# Designing a minibinder against pseudouridine synthase B

The target was ribosomal large subunit pseudouridine synthase B from Flavobacteriales, an enzyme that converts uridine to pseudouridine in ribosomal RNA.

Target sequence: MQRSNSNRSGKKPTSNSKFKRESKPPRKTAAPKKAAPAPKSNPDEIRLNRYIANSGICSRRDADIYIRSGNVKVNGEVITEMGYKVKPGDIVNFDGTEVSPEKKEYYLINKPKNFTTSGDDSANSRNVMELLKGVTRAKLQPVGRMDKNTTGLLLLTNDSDMILKFSKPQPKATKIYQVSLDRNLKYEDLESIAKGITLEGHRINVDEISYIENQPKTEIGIQLRTANVKVVRALFEALKYDVLKVDRVSFAGLTKKNLPRGFFRPLTEQEIINLKNI

Starting 65-residue binder: MSKLFILFLKLLEKLYKKGQKKLAILYFKQAKEYIKFFDSEEEFEETFFAPLIKNYLNDDYYKKF

Structure prediction before any mutation:
């Protein structure tokens, strides 16, 4: 069994480091007396439209509409100002009901076959969110898309920043798939994928592709950074292979350890920190 | 009871013995709710217990090849 030699690069360019200070922390020195805080700092203030959207009621775009329409009160006063910032201690009302940002929740599911992320409830598929019914009141959404025939690790969260972050390829967030083909992958075809294949005018780079030890050459391990699982299928289909199964075995360092097919668990605090630092 | 369901129970027992008591309880509760989603025990078993249950008893399955 022969591995391609083309994948020897040890250093890949990374995006610019995130060590640029995004926060200009206000002084940590609070006033000595516990007088009413008048915080004006950026970390403690959130725009009203984001505050409303983070409460799980609507999208940010819809929140803008509701604010302009006079449906939102802060501390009893109707606020229609775009860009209004909510301070700690403010009471925000939407149509007479007090609202607040939801606690961020993170779940990892080992997605079974025949469940989708799209919300399309066809006769032969169900939404993956049905598996979490009754577990949480949070309005969880999948991080990325997985069709009914793709299985394996899927992150579910109400953290919109994380959903947006992983909706695009991340240089430091790799995914590993096991792909099952209709026939043995020829070595020259494995080598072609390793060097990069152009699909629809775009070159697709993989970090690594190899046969799986102690399994037929129909079983392929592939590591890449694309946000779209369809790219994984397209690589092999462009070379005239039928893809019988795609299983995501790793997502950004998360694994299937102690996570059976079809089951889900909350992320640990360390896993959340790791994902945010990518 | 099918052989696949017995393997599931053994997986939960392994988790319990590994000190993963909360996970074992969580997954048992989930399995009880999942039975309500399926028209038959065979469909449930094919969805959750078909051949991949072996793959996560061993962390090394997901290692690069």
């Amino acid at each position: 069994m022969q591995r391609s030699n083309s994948n020897r690069s040890g250093k890949k360019p990374t995006s610019n480091s995130k060590f640029k200070r995004e926060s200009k922390p206000p002084r940590k020195t609070a006033a000595p007396k516990k007088a009413a805080p008048a915080p004006k700092s950026n970390p403690d203030e959130i725009r009203l439209n984001r505050y409303i959207a983070n409460s799980g009621i609507c999208s940010r775009r819809d929140a803008d509409i509701y604010i302009r329409s006079g449906n939102v009160k802060v501390n009893g006063e109707v606020i229609t100002e775009m860009g209004y910032k909510v301070k700690p201690g403010d009471i925000v009302n939407f149509d007479g009901t007090e609202v607040s940002p939801e606690k961020k929740e993170y779940y990892l599911i080992n997605k079974p076959k025949n469940f989708t992320t799209s919300g399309d409830d066809s006769a032969n598929s169900r939404n993956v969110m049905e598996l979490l019914k009754g577990v949480t009141r949070a309005k969880l959404q999948p991080v990325g898309r997985m069709d009914k025939n793709t299985t394996g690790l899927l992150l579910l969260t109400n953290d919109s920043d994380m959903i947006l972050k992983f909706s695009k390829p991340q240089p430091k967030a790799t995914k590993i798939y096991q792909v099952s083909l209709d026939r043995n992958l020829k070595y020259e075809d494995l080598e072609s994928i390793a060097k990069g294949i152009t699909l629809e005018g775009h070159r697709i780079n993989v970090d690594e592709i190899s046969y799986i030890e102690n399994q037929p050459k129909t079983e392929i391990g592939i590591q890449l950074r694309t946000a779209n699982v369809k790219v994984v299928r397209a690589l092999f289909e462009a070379l005239k292979y039928d893809v019988l199964k795609v299983d995501r075995v790793s997502f950004a360092g998360l694994t299937k350890k102690n996570l059976p097919r079809g089951f889900f668990r909350p992320l640990t605090e360390q896993e959340i920190i790791n994902l945010k630092n990518i | 009871m099918s052989k696949l369901f017995i393997l599931f129970l053994k997986l939960l027992e392994k988790l319990y013995k590994k000190g993963q008591k909360k996970l074992a309880i969580l997954y048992f509760k989930q399995a009880k709710e999942y039975i309500k989603f399926f028209d038959s025990e065979e469909e449930f078993e094919e969805t959750f217990f078909a051949p991949l249950i072996k793959n996560y008893l061993n962390d090394d399955y997901y290692k690069k090849f």

The site centered on the target's K256–R265 segment, where P260, F263 and F264 lay among basic residues. It extended to P112, F115, R126 and L131, and to a sheet bearing Q178, G221 and V249. All residues numbered above 100 belong to the target. Every structure and binding outcome here was computed, with nothing measured. Each variant was compared with the parent sequence, the best design up to that point.

1. F37L/E41K was predicted to bind better and became the parent sequence. In helix 2, leucine kept the backbone hydrogen bond to target R126 but lost phenylalanine's packing on R126 and E130. Position 41 made no lasting contact with either charge, while binder P51 came to rest on R261. These contacts did not clearly explain the gain.

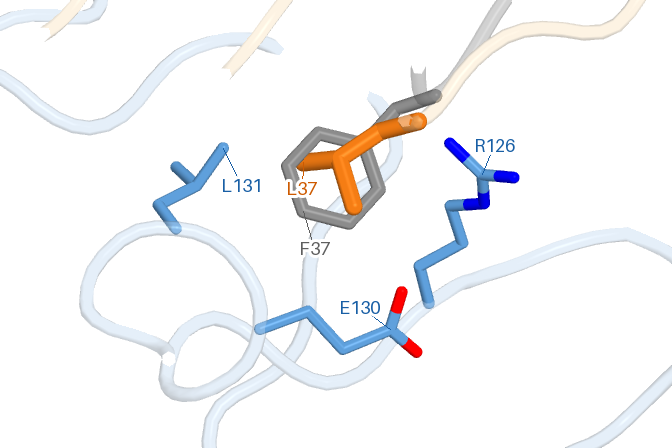
F37L near R126, E130 and L131, with the old side chain gray, the new one orange and target residues blue. Each close-up shows one of several predicted models, with close polar atoms joined by dashes; only those that persist from model to model count as bonds in the text.

2. L26A/Q30R/Y62R was predicted to bind far more weakly, with no reliable placement on the target. In the parent sequence, L26 had leaned on R265, Q30 had lain against F263 and F264 and hydrogen-bonded to the F264 backbone, and Y62 had covered V249, T255 and K257. Losing that fit, or adding arginines near a basic surface, could have been responsible.

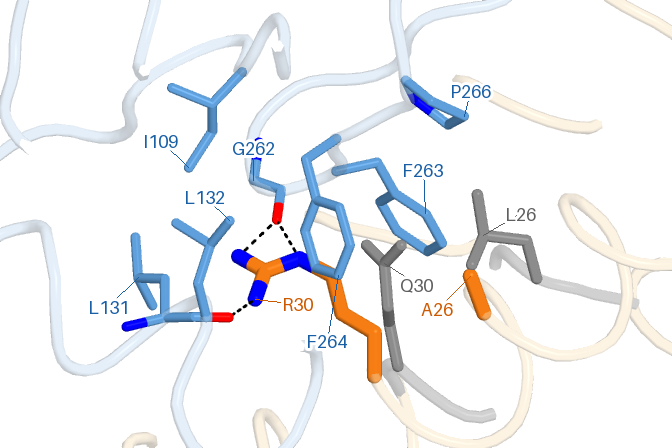
Q30R and L26A with target L131, F263, F264 and P266.

3. P51A/L52V left computed binding about the same and was not kept. Alanine touched target R261 as proline had, while the shorter valine in helix 4 no longer reached P260. Neither the proline ring nor that leucine contact appeared essential.

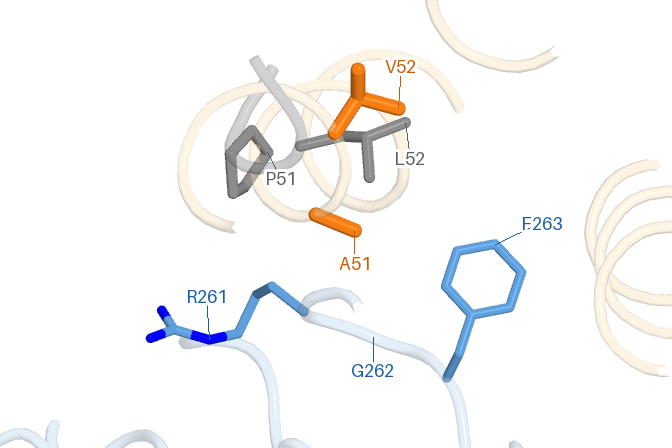
P51A and L52V near target R261, G262 and F263, with the old binder laid onto the new pose.

4. With L23A/Q30S/F38M, computed binding fell sharply and the binder found no dependable pose. L23 had rested on target R265 and F38 on R126. Serine was probably too short to reproduce Q30's bond to the F264 backbone, although the accompanying changes may have mattered as much.

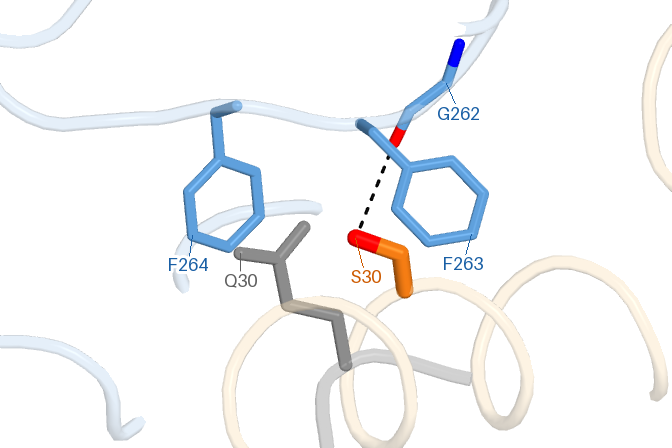
Q30S beside target G262, F263 and F264.

5. Q20E/Y34R/L52I made little difference to predicted binding, so the parent sequence stayed. Arginine preserved Y34's contact with L131 and its hydrogen bond to the G262 backbone, but left F263, which I52 now reached. Position 20 still only grazed N258. New helix 2 contacts with target G134, V135 and R265 may have offset the lost ring.

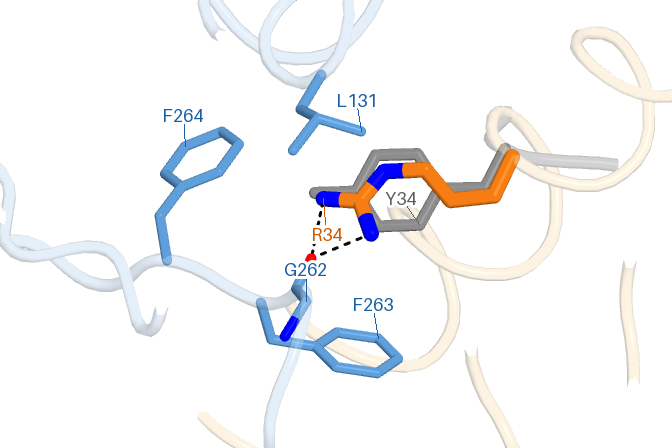
Y34R with target L131, G262, F263 and F264.

6. Y27N/P51L/F65Y was predicted to destabilize the complex severely, leaving no trustworthy pose. Y27 had spread across L259, P260 and F263 while hydrogen-bonding to the N258 backbone, a combination asparagine could hardly span. It was a likely culprit, but P51 on R261 and the terminal F65 on I176 and G221 had also been replaced.

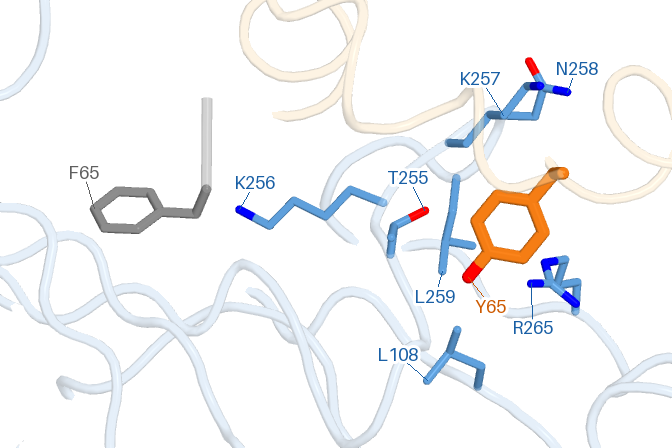
F65Y with target T255, K256, K257 and N258, the variant laid onto the earlier design's pose.

7. L26Y/T47I/Y61T was predicted to bind worse. Y26 extended its reach from R265 to F264 and P266, and I47 added F115 to its contact with P112. In the binder's tail, however, threonine only brushed I212, where Y61 had covered Q178, I212 and V249. That loss, along with binder K18's hydrogen bond to N258, may have outweighed the gains.

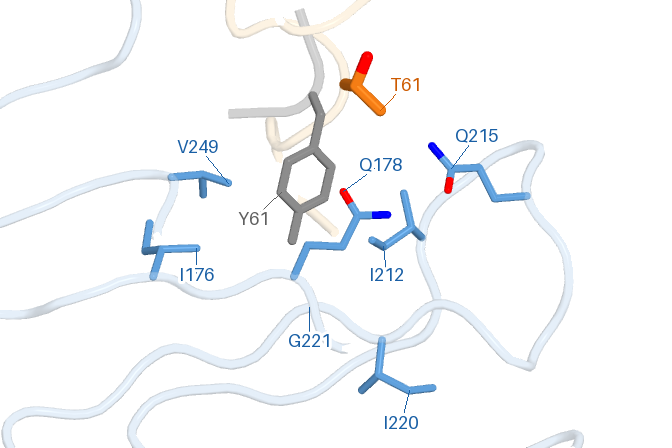
Y61T near target Q178, I212 and V249.

8. Computed binding went up with P51D/K64F, and both changes were carried forward. D51 formed salt bridges with target K256 and R261, despite lying near D247. Position 64 traded a salt bridge with E213 for aromatic packing across I176, Q178, I212, G221 and V249, and F65 reached Q223, although K18 lost its bond to N258. Charge pairing and burial of the sheet could each have helped.

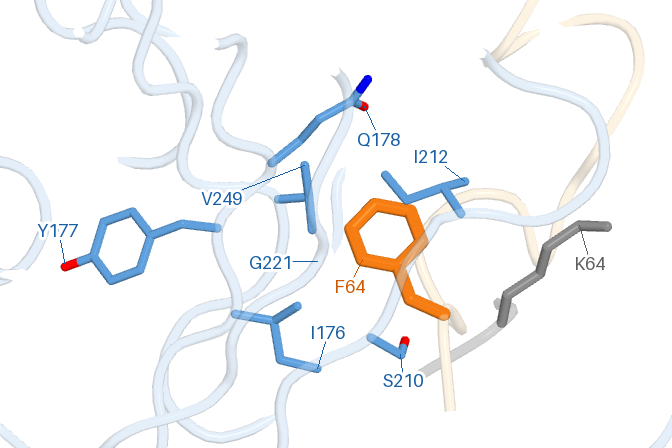
K64F against target I176, Q178, I212, G221 and V249.

9. E13F/E33H/K63R was predicted to bind about as well as the parent sequence and was set aside. Positions 13 and 63 stayed clear of the target before and after, and H33 merely skimmed E130 and L131, consistent with all three lying outside the core interface.

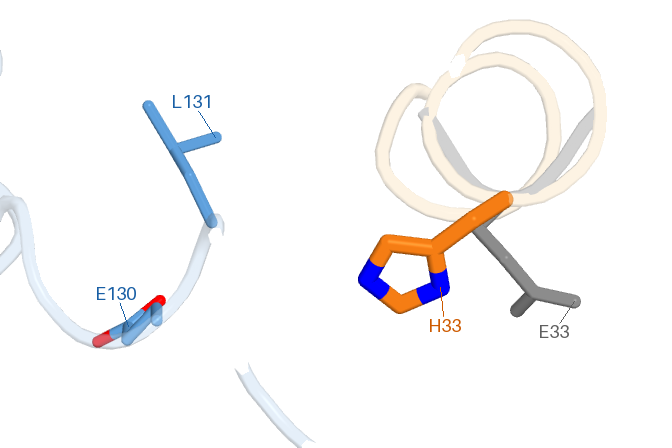
E33H near target E130 and L131.

10. L11Q/L23P/Y27V was predicted to bind far worse and could not be placed with confidence. Glutamine put a polar group where L11 had met target P260, proline risked distorting helix 2 where L23 had met R265, and valine lacked Y27's ring and hydroxyl. Any of these could have undone the interface.

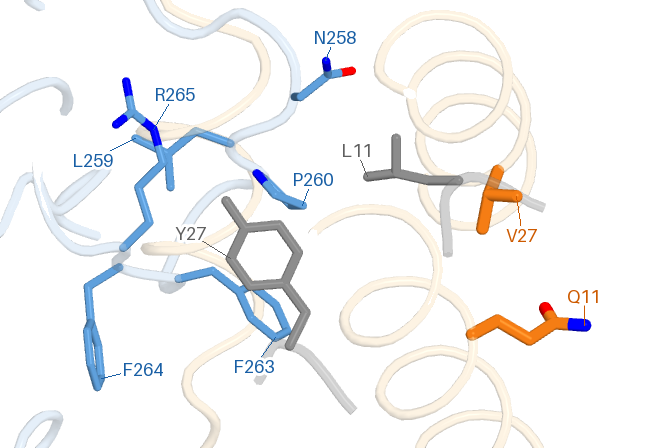
Y27V and L11Q near target N258, P260 and F263, the variant laid onto the earlier design's pose.

11. D59E/F65W lowered computed binding. E59 lost aspartate's contact with target K257. Tryptophan kept I176 and G221 but gave up E208–S210, I222 and Q223, suggesting that the larger ring fitted the sheet less well. Elsewhere, binder F48 shifted from F263 toward P112, and D51 lost its salt bridge with K256.

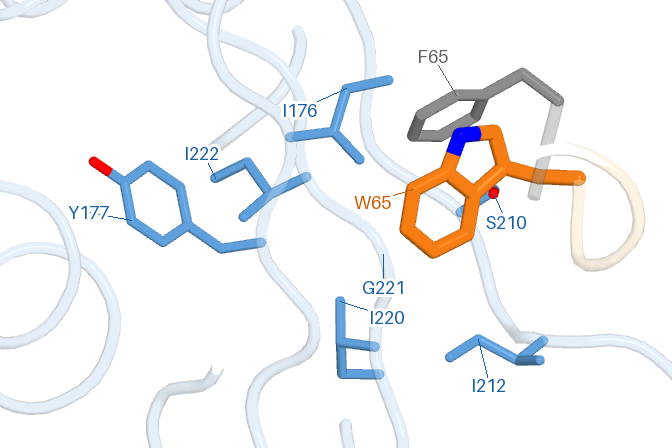
F65W with target I176, S210, G221 and I222.

12. L11F/Y27E was predicted to destabilize the complex greatly, and no credible pose emerged. Phenylalanine enlarged the helix 1 residue facing P260, while glutamate put a charge where Y27 had lain on the largely nonpolar L259, P260 and F263. Burying that carboxylate would probably have been costly.

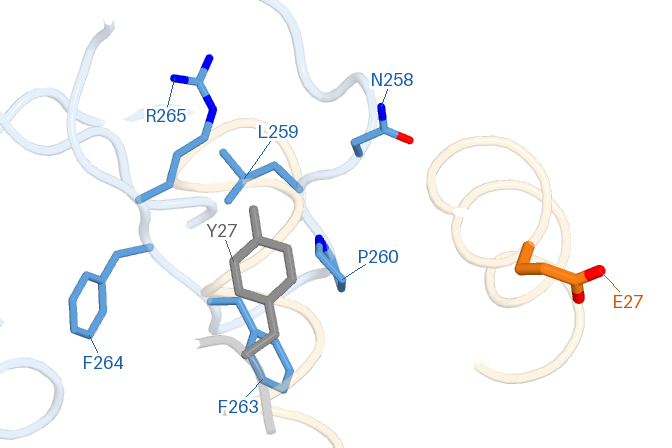
Y27E near target N258, L259, P260 and F263, the variant laid onto the earlier design's pose.

13. L11F/A31L/N55D was predicted to bind more tightly and became the parent sequence. F11 reached N258 as well as P260, and L31 stayed on F263 with a larger side chain. Where N55 had made only glancing contact, D55 paired with K256 and R261, taking over K256 and the proximity to D247 from D51. Binder K54 also hydrogen-bonded to Q178. Since F11 was tolerated here, Y27E was the likelier cause of the preceding variant's loss.

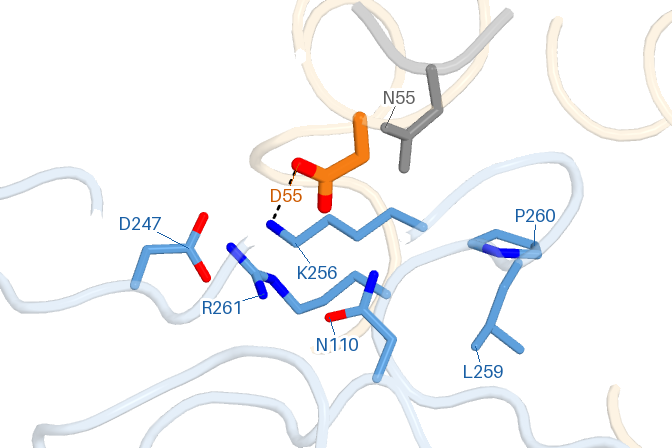
N55D among target D247, K256, P260 and R261.

14. F48L/D55V/Y61F was predicted to stabilize the complex, and all three changes were retained. V55 exchanged the salt bridges for packing on N258, L259 and P260, while D51 regained K256 and hydrogen-bonded to N110. One carboxylate thus seemed enough for this basic patch, with less repulsion from D247. F61 moved from the fringe of Q178 onto K256, and K54 lost its bond to Q178. In helix 3, L48 kept G262 but relinquished L131 and F263.

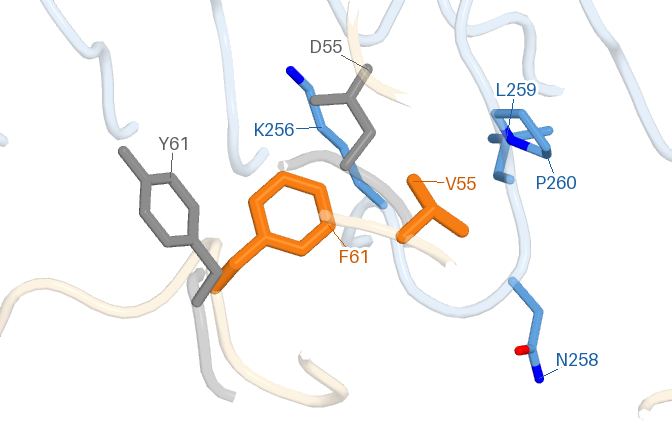
D55V and Y61F near target K256, N258, L259 and P260, with the old binder laid onto the new pose.

15. Computed binding dropped steeply with F8W/L37R/A50E. R37 hydrogen-bonded to the E130 backbone but lost leucine's contacts with R126, bringing a like charge beside it instead. E50 formed a salt bridge with R261 as D51 lost its own, suggesting competition. W8 added P260 to its F263 contact, but binder F38 left F115 and Y34 lost a hydrogen bond to the L131 backbone.

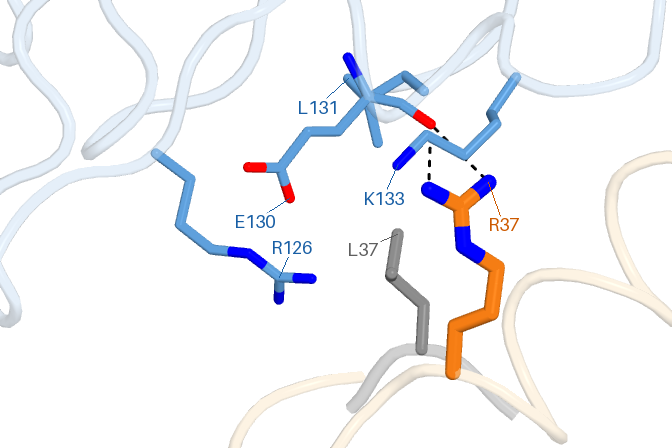
L37R beside target R126, E130 and L131.

16. L15V/F38N/V55I was predicted to bind much more weakly. The shorter V15 scarcely reached N258, polar N38 abandoned F115, and I55, though larger than valine, held only P260. Y34's bond to L131 and the packing of L48 and F61 also disappeared. New contacts with P260, R261 and R265 apparently could not compensate.

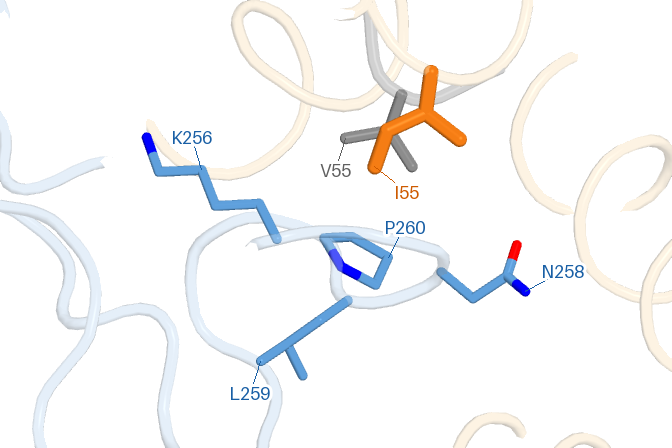
V55I with target N258, L259 and P260.

17. F8Y/F64T was predicted to bind far worse. Y8 kept F263 and added P260, whereas T64 only skimmed I212 and E213, uncovering the sheet around I176, G221 and V249. Losing the ring at 64 was the more evident explanation, although a cost from the new hydroxyl at 8 could not be excluded.

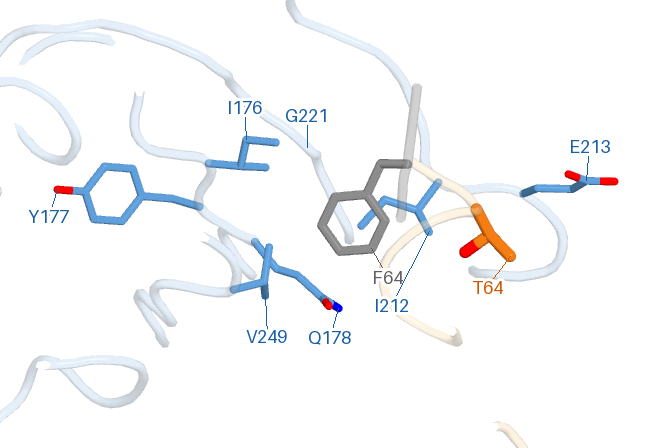
F64T near target I176, I212, G221 and V249.

The best design was variant 14, which carried L11F/A31L/F37L/E41K/F48L/P51D/N55V/Y61F/K64F. It was predicted to bind far better than the starting binder, with a confidently modelled interface.

Final sequence: MSKLFILFLKFLEKLYKKGQKKLAILYFKQLKEYIKLFDSKEEFEETLFADLIKVYLNDDFYKFF

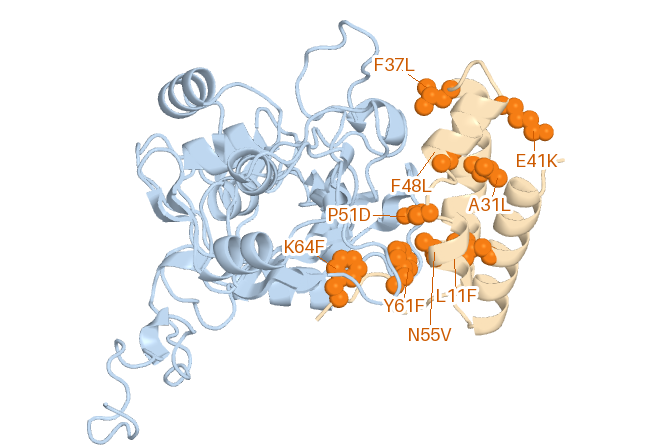
The final complex, with the target pale blue, the binder pale orange and side chains that differ from the start as orange spheres.

Because changes always came in groups, the preferences at single positions remained inferences. The predictions favored a nonpolar cover over target N258–F263, made by binder F8, F11, L15, L31 and V55 around Y27. They favored Y27 and Q30 for combining packing with hydrogen bonds to the target backbone, and every variant replacing either lost its pose. Y34 played a similar role but appeared more tolerant. Around this core, the favored arrangement placed leucines at 23 and 26 on R265, an aspartate at 51 between K256 and R261, F38 on F115, and Y62, F64 and F65 over the sheet and its edge.

The predictions argued against small or charged replacements for Y27, a positive charge beside R126, an extra acid competing with D51 for R261, and small polar residues in place of the rings at 38, 61 and 64. Extra bulk was no guarantee either, since variants with tryptophan at 8 or 65, or isoleucine at 55, were all predicted to bind worse.